Nanobody edits against a MaoC-like domain-containing protein

An exposed leucine on a strand, ringed by mostly polar and charged residues, marked the site where a nanobody was modelled on the MaoC-like domain-containing protein of Pontibacillus yanchengensis. All structures and binding outcomes here were computed predictions, not measurements.

Target sequence: MKHEGKQTHVGEIARVTRKHVARYIRASGDDNPIHYDEEAARNTGFNRPIVHGMWTLGVMTSYVWKWYGSHVQLTTVDASFKHPLFLEDSLLIKGEVVESRGSDIKMKLMAKNQDDQTLVSTQIVIKGAR

Starting nanobody (VHH) sequence: QVQLAESGGGLVQPGGSLRLSCSASGGISSITRMGWYRQAPGKQRELVASIFIAEDGVTNYADSVKGRFTISRDNVEKRVYLEMNNLKPEDTAVYYCNAIKEFEFYWGQGTQVTVSS

Predicted starting complex, target first:
């Protein structure tokens, strides 16, 4: 049976900046230098500083609130981290409704960079889309 | 499908200027952002500058080009431009026009910029 009302939503960040990372460091307390220092990143095997995986997930959930409003409740978040996101990368986000019943929505989200590498895959249950 | 055509690359001395142009055709409704990425030999492709097409005037620049490069949009012709001033040897790369439509990046074939003394 085909899905009536299936919806796809998109979000984007043009460039992940040092300011994004600095604000996240202050909020989270995770100041590992691999996130901002090029030599530290190289010493751990990365060519550039990497962005916190939890920051990327946070951006994805912020887009859910942009799409459905700040009143909805995110009650289940199941995330899989596939590849690092680097400073200065571009980020694309897609959300697909995979199940909808009343005011409850199950959504599958994926984030990728400009090289088409999947960064984060997650499923989110959204409650209260009334 | 979105099709992108770049022009304006070339060889220039340090301190010189170039203007890159990119035209978009084919299914261009719903493009949200256009811009320029570059790739030097042995390096990863990086964002240089972007501009929102759906919102007038919102731009982003890589830190390495701020104050030297300017991205703009031609409202009469569906084009984006990159004005590159005070060019440095480190700006040498293939420059790719880019458009974002929905969940996809679209790319031009690239144009070479070489800054050499």

Numbering ran sequentially along each chain, with no antibody scheme. In the starting design, the binder's CDR3 residues Ile100, Phe103 and Phe105 gathered around that leucine, target Leu92. Binder Arg33 formed a salt bridge with target Glu12, and binder Glu104 formed another with target Lys112. The nanobody's framework extended the interface to target Ala14, Arg15, Arg48, Ser90 and Gln114. Each variant was made from, and compared with, the best design up to that point, called the working design. Edits always named binder residues.

Glu104Leu, in CDR3, ranked far worse than the starting design. The glutamate had paired with target Lys112 while lying near the like charge of target Asp116. With leucine, the nanobody could not be placed reliably, which suggested that the salt bridge was worth more than any relief from repulsion.

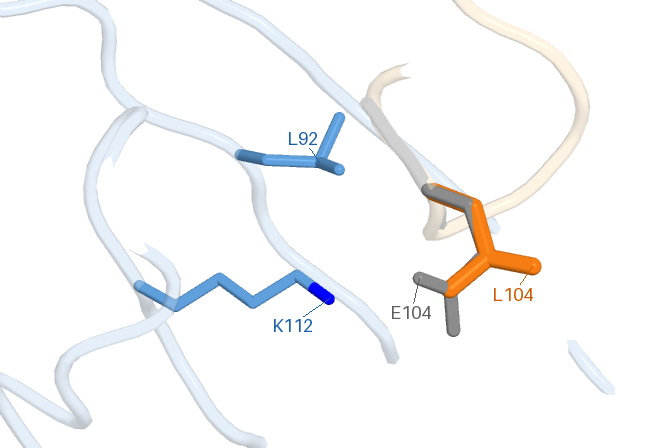
Glu104Leu is shown beside target Leu92 and Lys112, with the old side chain gray, the new one orange and target residues blue. Only one of the repeated predictions is pictured each time, with dashes for its possible hydrogen bonds; the discussion ignores those that don't recur across predictions.

Ile100Lys, also in CDR3, was predicted to diminish binding sharply. Isoleucine had made a hydrophobic contact with target Leu92, whereas the variant had no dependable binding position. A long, charged side chain was probably costly to accommodate against that nonpolar surface.

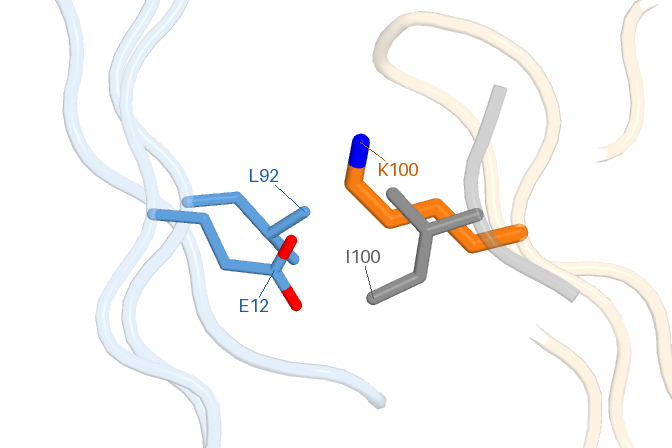
Ile100Lys is shown with target Glu12 and Leu92.

Glu55Lys, a charge reversal in CDR2, ranked better and entered the working design. Neither the glutamate nor the lysine touched the target consistently, so direct contacts did not explain the gain.

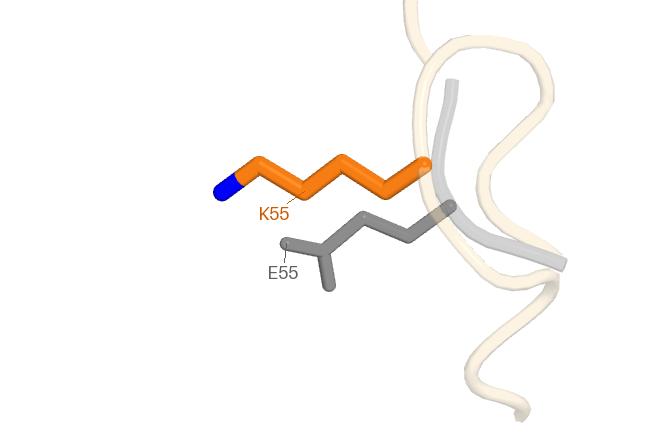
Glu55Lys is shown with no target residue near enough to draw.

Arg33Ile, in CDR1, was predicted to be very harmful. Arginine had bridged to target Glu12 and rested against target Ala14. Isoleucine offered neither its reach nor its positive charge, a likely reason why the modelled complex became uncertain.

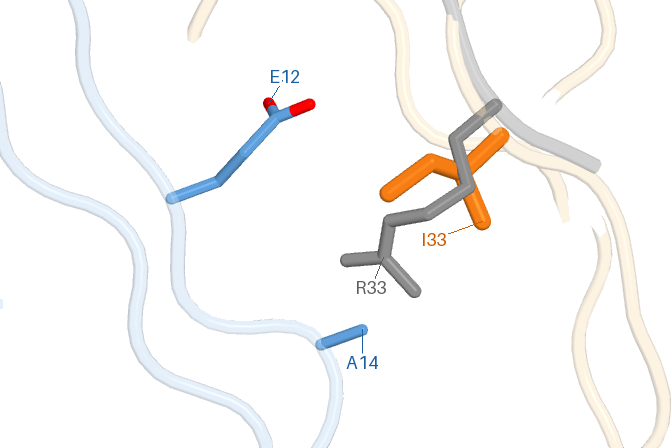
Arg33Ile appears beside target Glu12 and Ala14.

Ile28Val, which shortened a CDR1 side chain by one carbon, was predicted to be harmless, ranking about level with the working design. Neither residue had a lasting contact with the target, consistent with a position outside the interface. The edit was not carried forward.

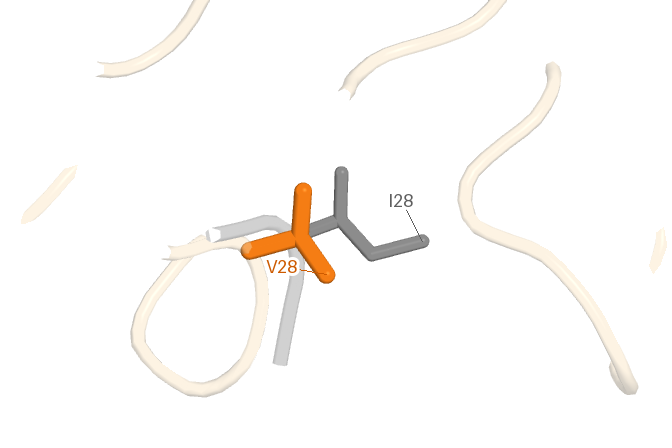
Ile28Val appears without any target residue in drawing range.

Ser30Gly in CDR1 and Phe52Arg in CDR2 were together predicted to boost binding, and both joined Glu55Lys in the working design. Position 30 had no persistent target contact before or after. Phe52 had lain against target Glu12, while the arginine found no steady partner. Extra positive charge near that acid may have been favorable, but no new salt bridge appeared, and neither edit could be credited alone.

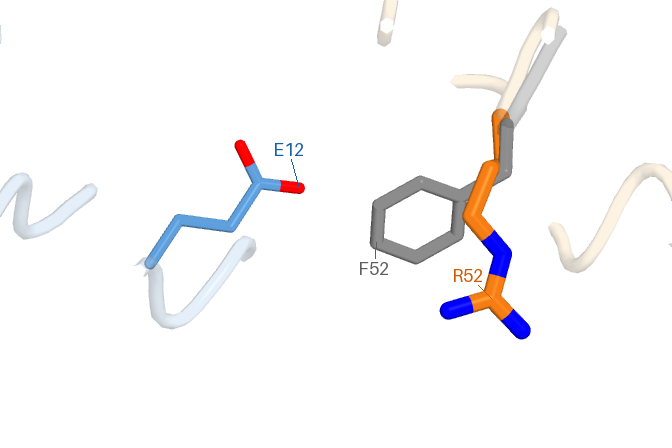
Phe52Arg is shown next to target Glu12.

The CDR3 variant Phe103Thr ranked far worse. The phenylalanine had spread across target Leu92, Ile93, Lys94, Met110 and Lys112, and its backbone had hydrogen bonded to Lys112. Such a patch can suit an aromatic ring, since lysine stems add to its nonpolar surface. The much smaller threonine probably could not cover it, and no trustworthy placement emerged.

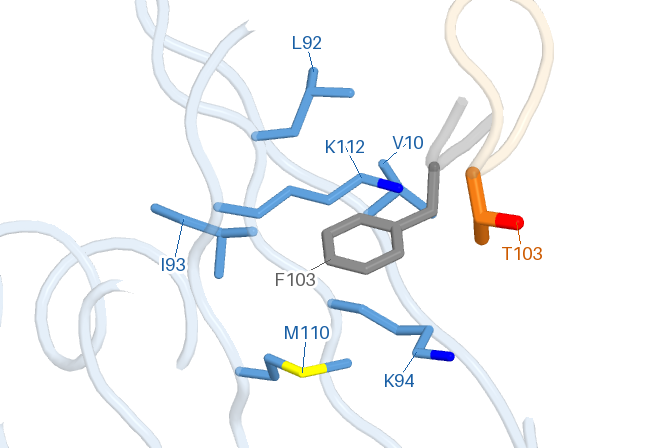
Phe103Thr is overlaid on the earlier design's pose, among target Leu92, Ile93, Lys94, Met110 and Lys112.

Phe105Leu, further along CDR3, was predicted to diminish binding greatly. The ring had contacted target Ser90, Leu92, Asn113 and Gln114, of which leucine retained only Leu92 and Gln114. Binder Glu104 also lost its salt bridge to target Lys112 and its proximity to target Asp116, and binder Trp107 parted from target Gln114. Hydrophobic character alone seemed insufficient without the broad, flat ring.

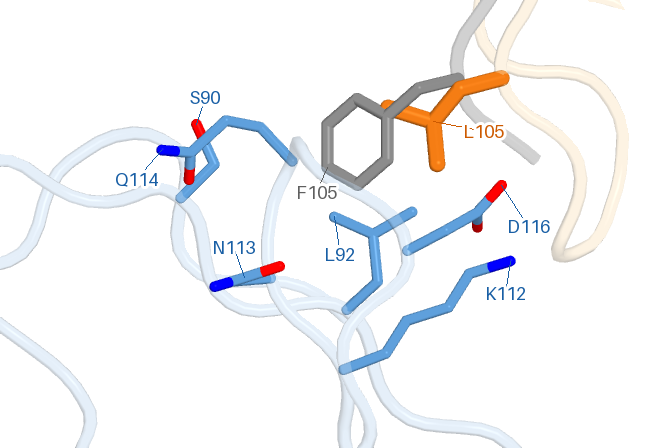
Phe105Leu is shown with target Ser90, Leu92, Lys112, Asn113, Gln114 and Asp116.

Phe103Asn was predicted to be severely harmful. It put a small polar amide where the ring had covered target Leu92, Met110 and their neighbors, and the nanobody's position became doubtful. As with threonine, the loss of nonpolar surface was the likely cause.

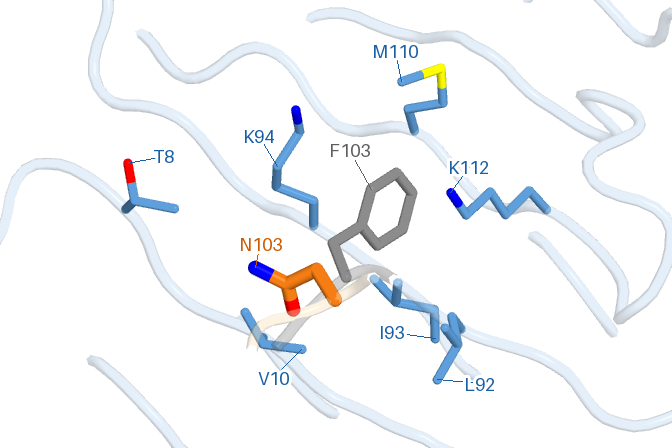
Phe103Asn is superimposed on the earlier design's pose, near target Val10, Leu92, Lys94, Met110 and Lys112.

A variant combining Arg33Phe and Phe103Leu ranked far worse. It removed both the charge that had paired with target Glu12 and the ring that had spanned the patch beside target Leu92, and it gave no convincing complex. Other edits at each position had been damaging alone, so either change could have been responsible.

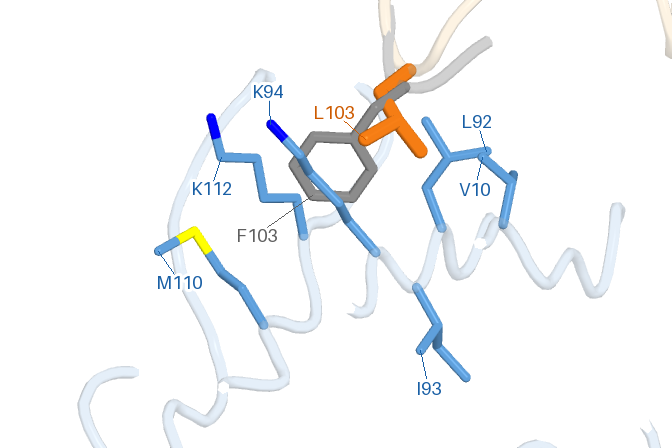
Phe103Leu appears among target Val10, Leu92, Ile93, Lys94, Met110 and Lys112.

Ile100Pro ranked worse than the working design. Proline still touched target Leu92, as isoleucine had, so the contacts did not account for the drop. Proline restricts the backbone and lacks an amide hydrogen, which may have disturbed the base of CDR3.

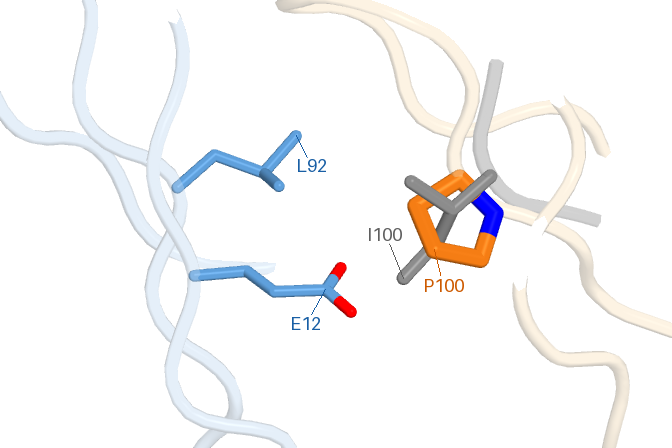
Ile100Pro is drawn with target Glu12 and Leu92.

Together, Ile100Leu and Phe103Val were predicted to diminish binding by a wide margin. Both original side chains had leaned on target Leu92, and the variant could not be positioned with any certainty. Shrinking the ring to valine fitted the earlier losses at position 103, but the effect of the altered branching at position 100 could not be separated from it.

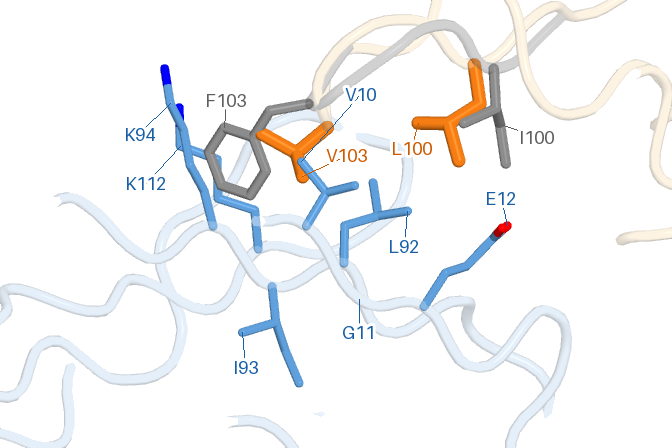
Ile100Leu and Phe103Val are shown near target Val10, Glu12, Leu92, Lys94 and Lys112.

The pair Phe103Trp and Phe105Gln ranked far worse. Tryptophan preserved the contacts of Phe103, including the backbone hydrogen bond. Glutamine stayed against target Leu92 and Gln114 and gained a hydrogen bond to target Asp116, but gave up target Ser90 and Asn113. Binder Glu104 no longer bridged to target Lys112 or lay near Asp116, and the packing of binder Arg33 shifted from target Ala14 to Glu12. The resemblance to Phe105Leu pointed toward position 105, although tryptophan was never tested alone.

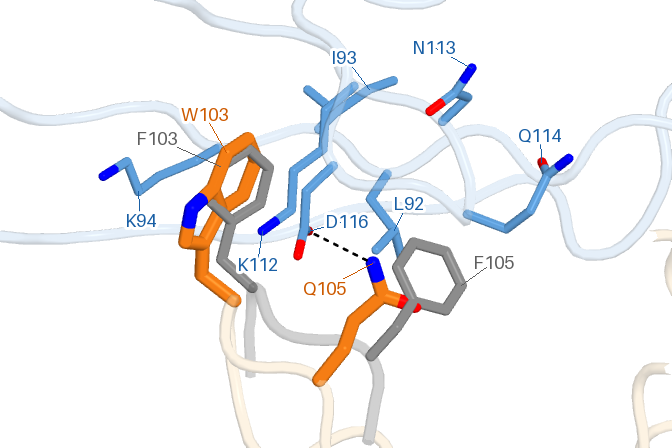
Phe103Trp and Phe105Gln appear with target Leu92, Lys94, Lys112, Asn113, Gln114 and Asp116.

Glu104Val was predicted to be harmful. Valine only grazed target Leu92 and Lys112 where glutamate had made a salt bridge to the lysine, and a new hydrogen bond from binder Asn60 to target Arg15 did not make up the difference. This again suggested that the charge pair mattered, though it left unexplained why valine cost less than leucine had on the starting design.

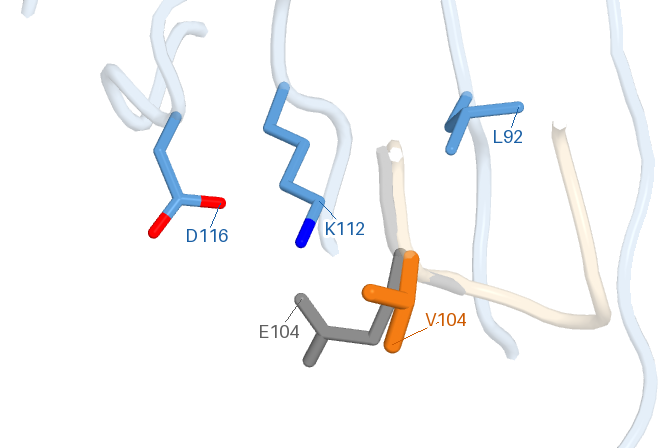
Glu104Val is shown beside target Leu92, Lys112 and Asp116.

Ile100Val was predicted to be helpful and was added to the working design. Valine kept the contact with target Leu92, so the gain did not come from a new partner. It shares isoleucine's nonpolar, beta-branched character with one carbon fewer, and may have fitted the space more comfortably without lysine's charge or proline's backbone constraint.

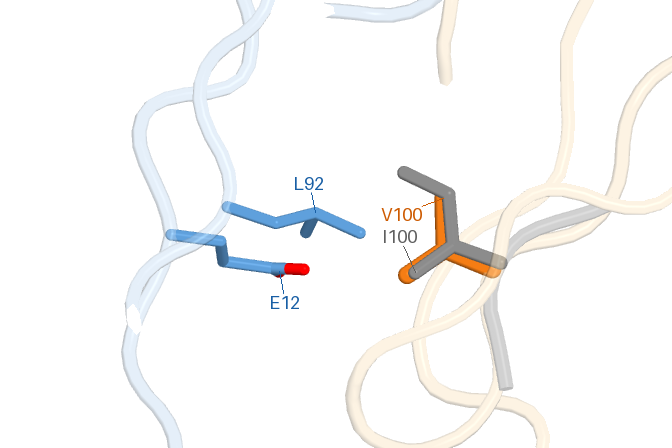
Ile100Val is drawn with target Glu12 and Leu92.

Phe105Leu, repeated on the working design that now carried Val100, again ranked far worse. Leucine once more held target Leu92 and Gln114 but missed Ser90 and Asn113. This time the salt bridge of binder Glu104 survived, while binder Asn60 lost its packing against target Arg15. The reduced coverage at position 105, common to both attempts, was therefore the likelier cause.

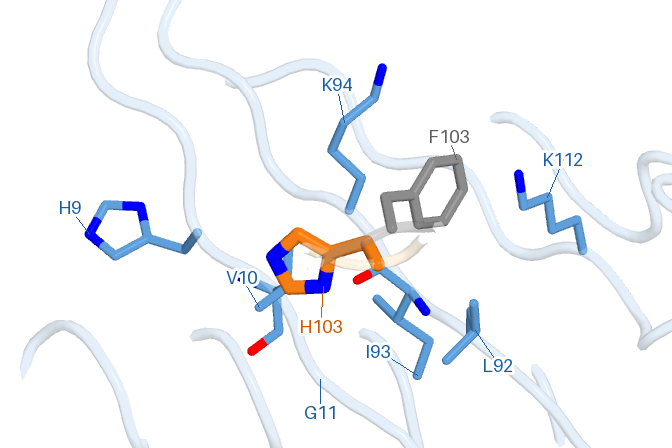
Phe103His is overlaid on the earlier design's pose, near target Val10, Leu92, Ile93, Lys94 and Lys112.

That repeat came just after Phe103His, a separate variant of the same working design, which was predicted to diminish binding steeply. Histidine kept an aromatic ring where phenylalanine had covered the patch around target Leu92, yet the nanobody had no reliable placement. Its smaller, more polar ring probably matched that surface poorly.

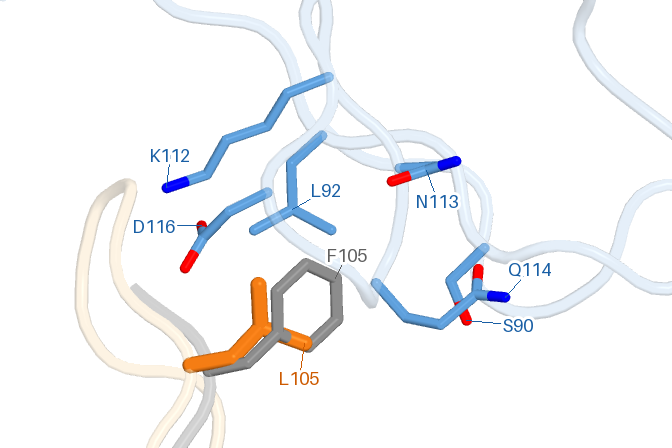
Phe105Leu appears among target Ser90, Leu92, Lys112, Asn113, Gln114 and Asp116.

Phe103Leu combined with Phe105Leu was predicted to be very harmful. Both rings flanking target Leu92 gave way to smaller aliphatic side chains, and the arrangement of the complex became uncertain. Because Phe105Leu alone had still allowed a defined interface, the edit at position 103 probably added to the disruption.

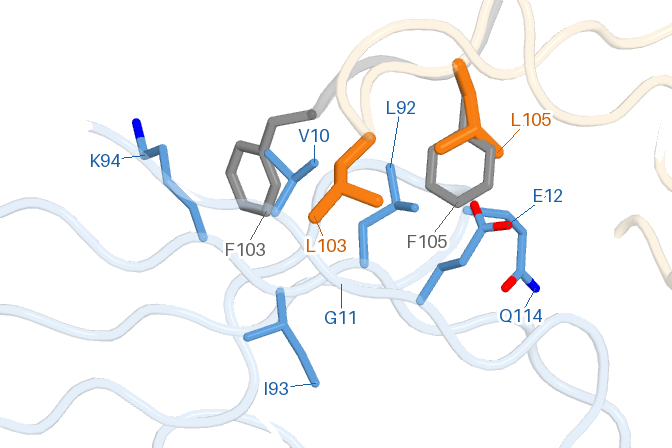
Phe103Leu and Phe105Leu are superimposed on the earlier design's pose, near target Val10, Glu12, Leu92, Lys94 and Gln114.

The best design overall carried Ser30Gly, Phe52Arg, Glu55Lys and Ile100Val. It ranked far better than the start, and its interface was predicted with confidence.

Final sequence: QVQLAESGGGLVQPGGSLRLSCSASGGISGITRMGWYRQAPGKQRELVASIRIAKDGVTNYADSVKGRFTISRDNVEKRVYLEMNNLKPEDTAVYYCNAVKEFEFYWGQGTQVTVSS

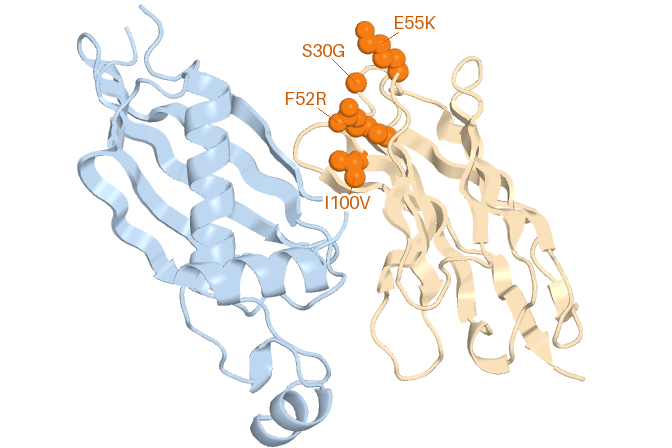
The whole final complex is shown with the target pale blue, the binder pale orange and the side chains that differ from the start as orange spheres.

The predictions favored a binder that surrounded target Leu92 with closely fitted nonpolar side chains. That meant phenylalanine at binder position 103, reaching across to target Lys94, Met110 and Lys112, and phenylalanine at 105, covering target Ser90, Asn113 and Gln114. Position 100 did best with a small beta-branched residue, valine ahead of isoleucine. Around this core, they favored binder Arg33 opposite target Glu12 and binder Glu104 opposite target Lys112. Both variants that made CDR2 more positive also ranked better, although no direct contact explained this and one included a CDR1 edit.

The framework contacts persisted but were never edited, among them binder Tyr37 with target Ser90, binder Gln44 with target Arg48, and binder Tyr61 and Asp63 with target Arg15. On these predictions, the changes to avoid in the binder were smaller or more polar residues at 103 and 105, lysine or proline at 100, and hydrophobic replacements for the charged residues at 33 and 104.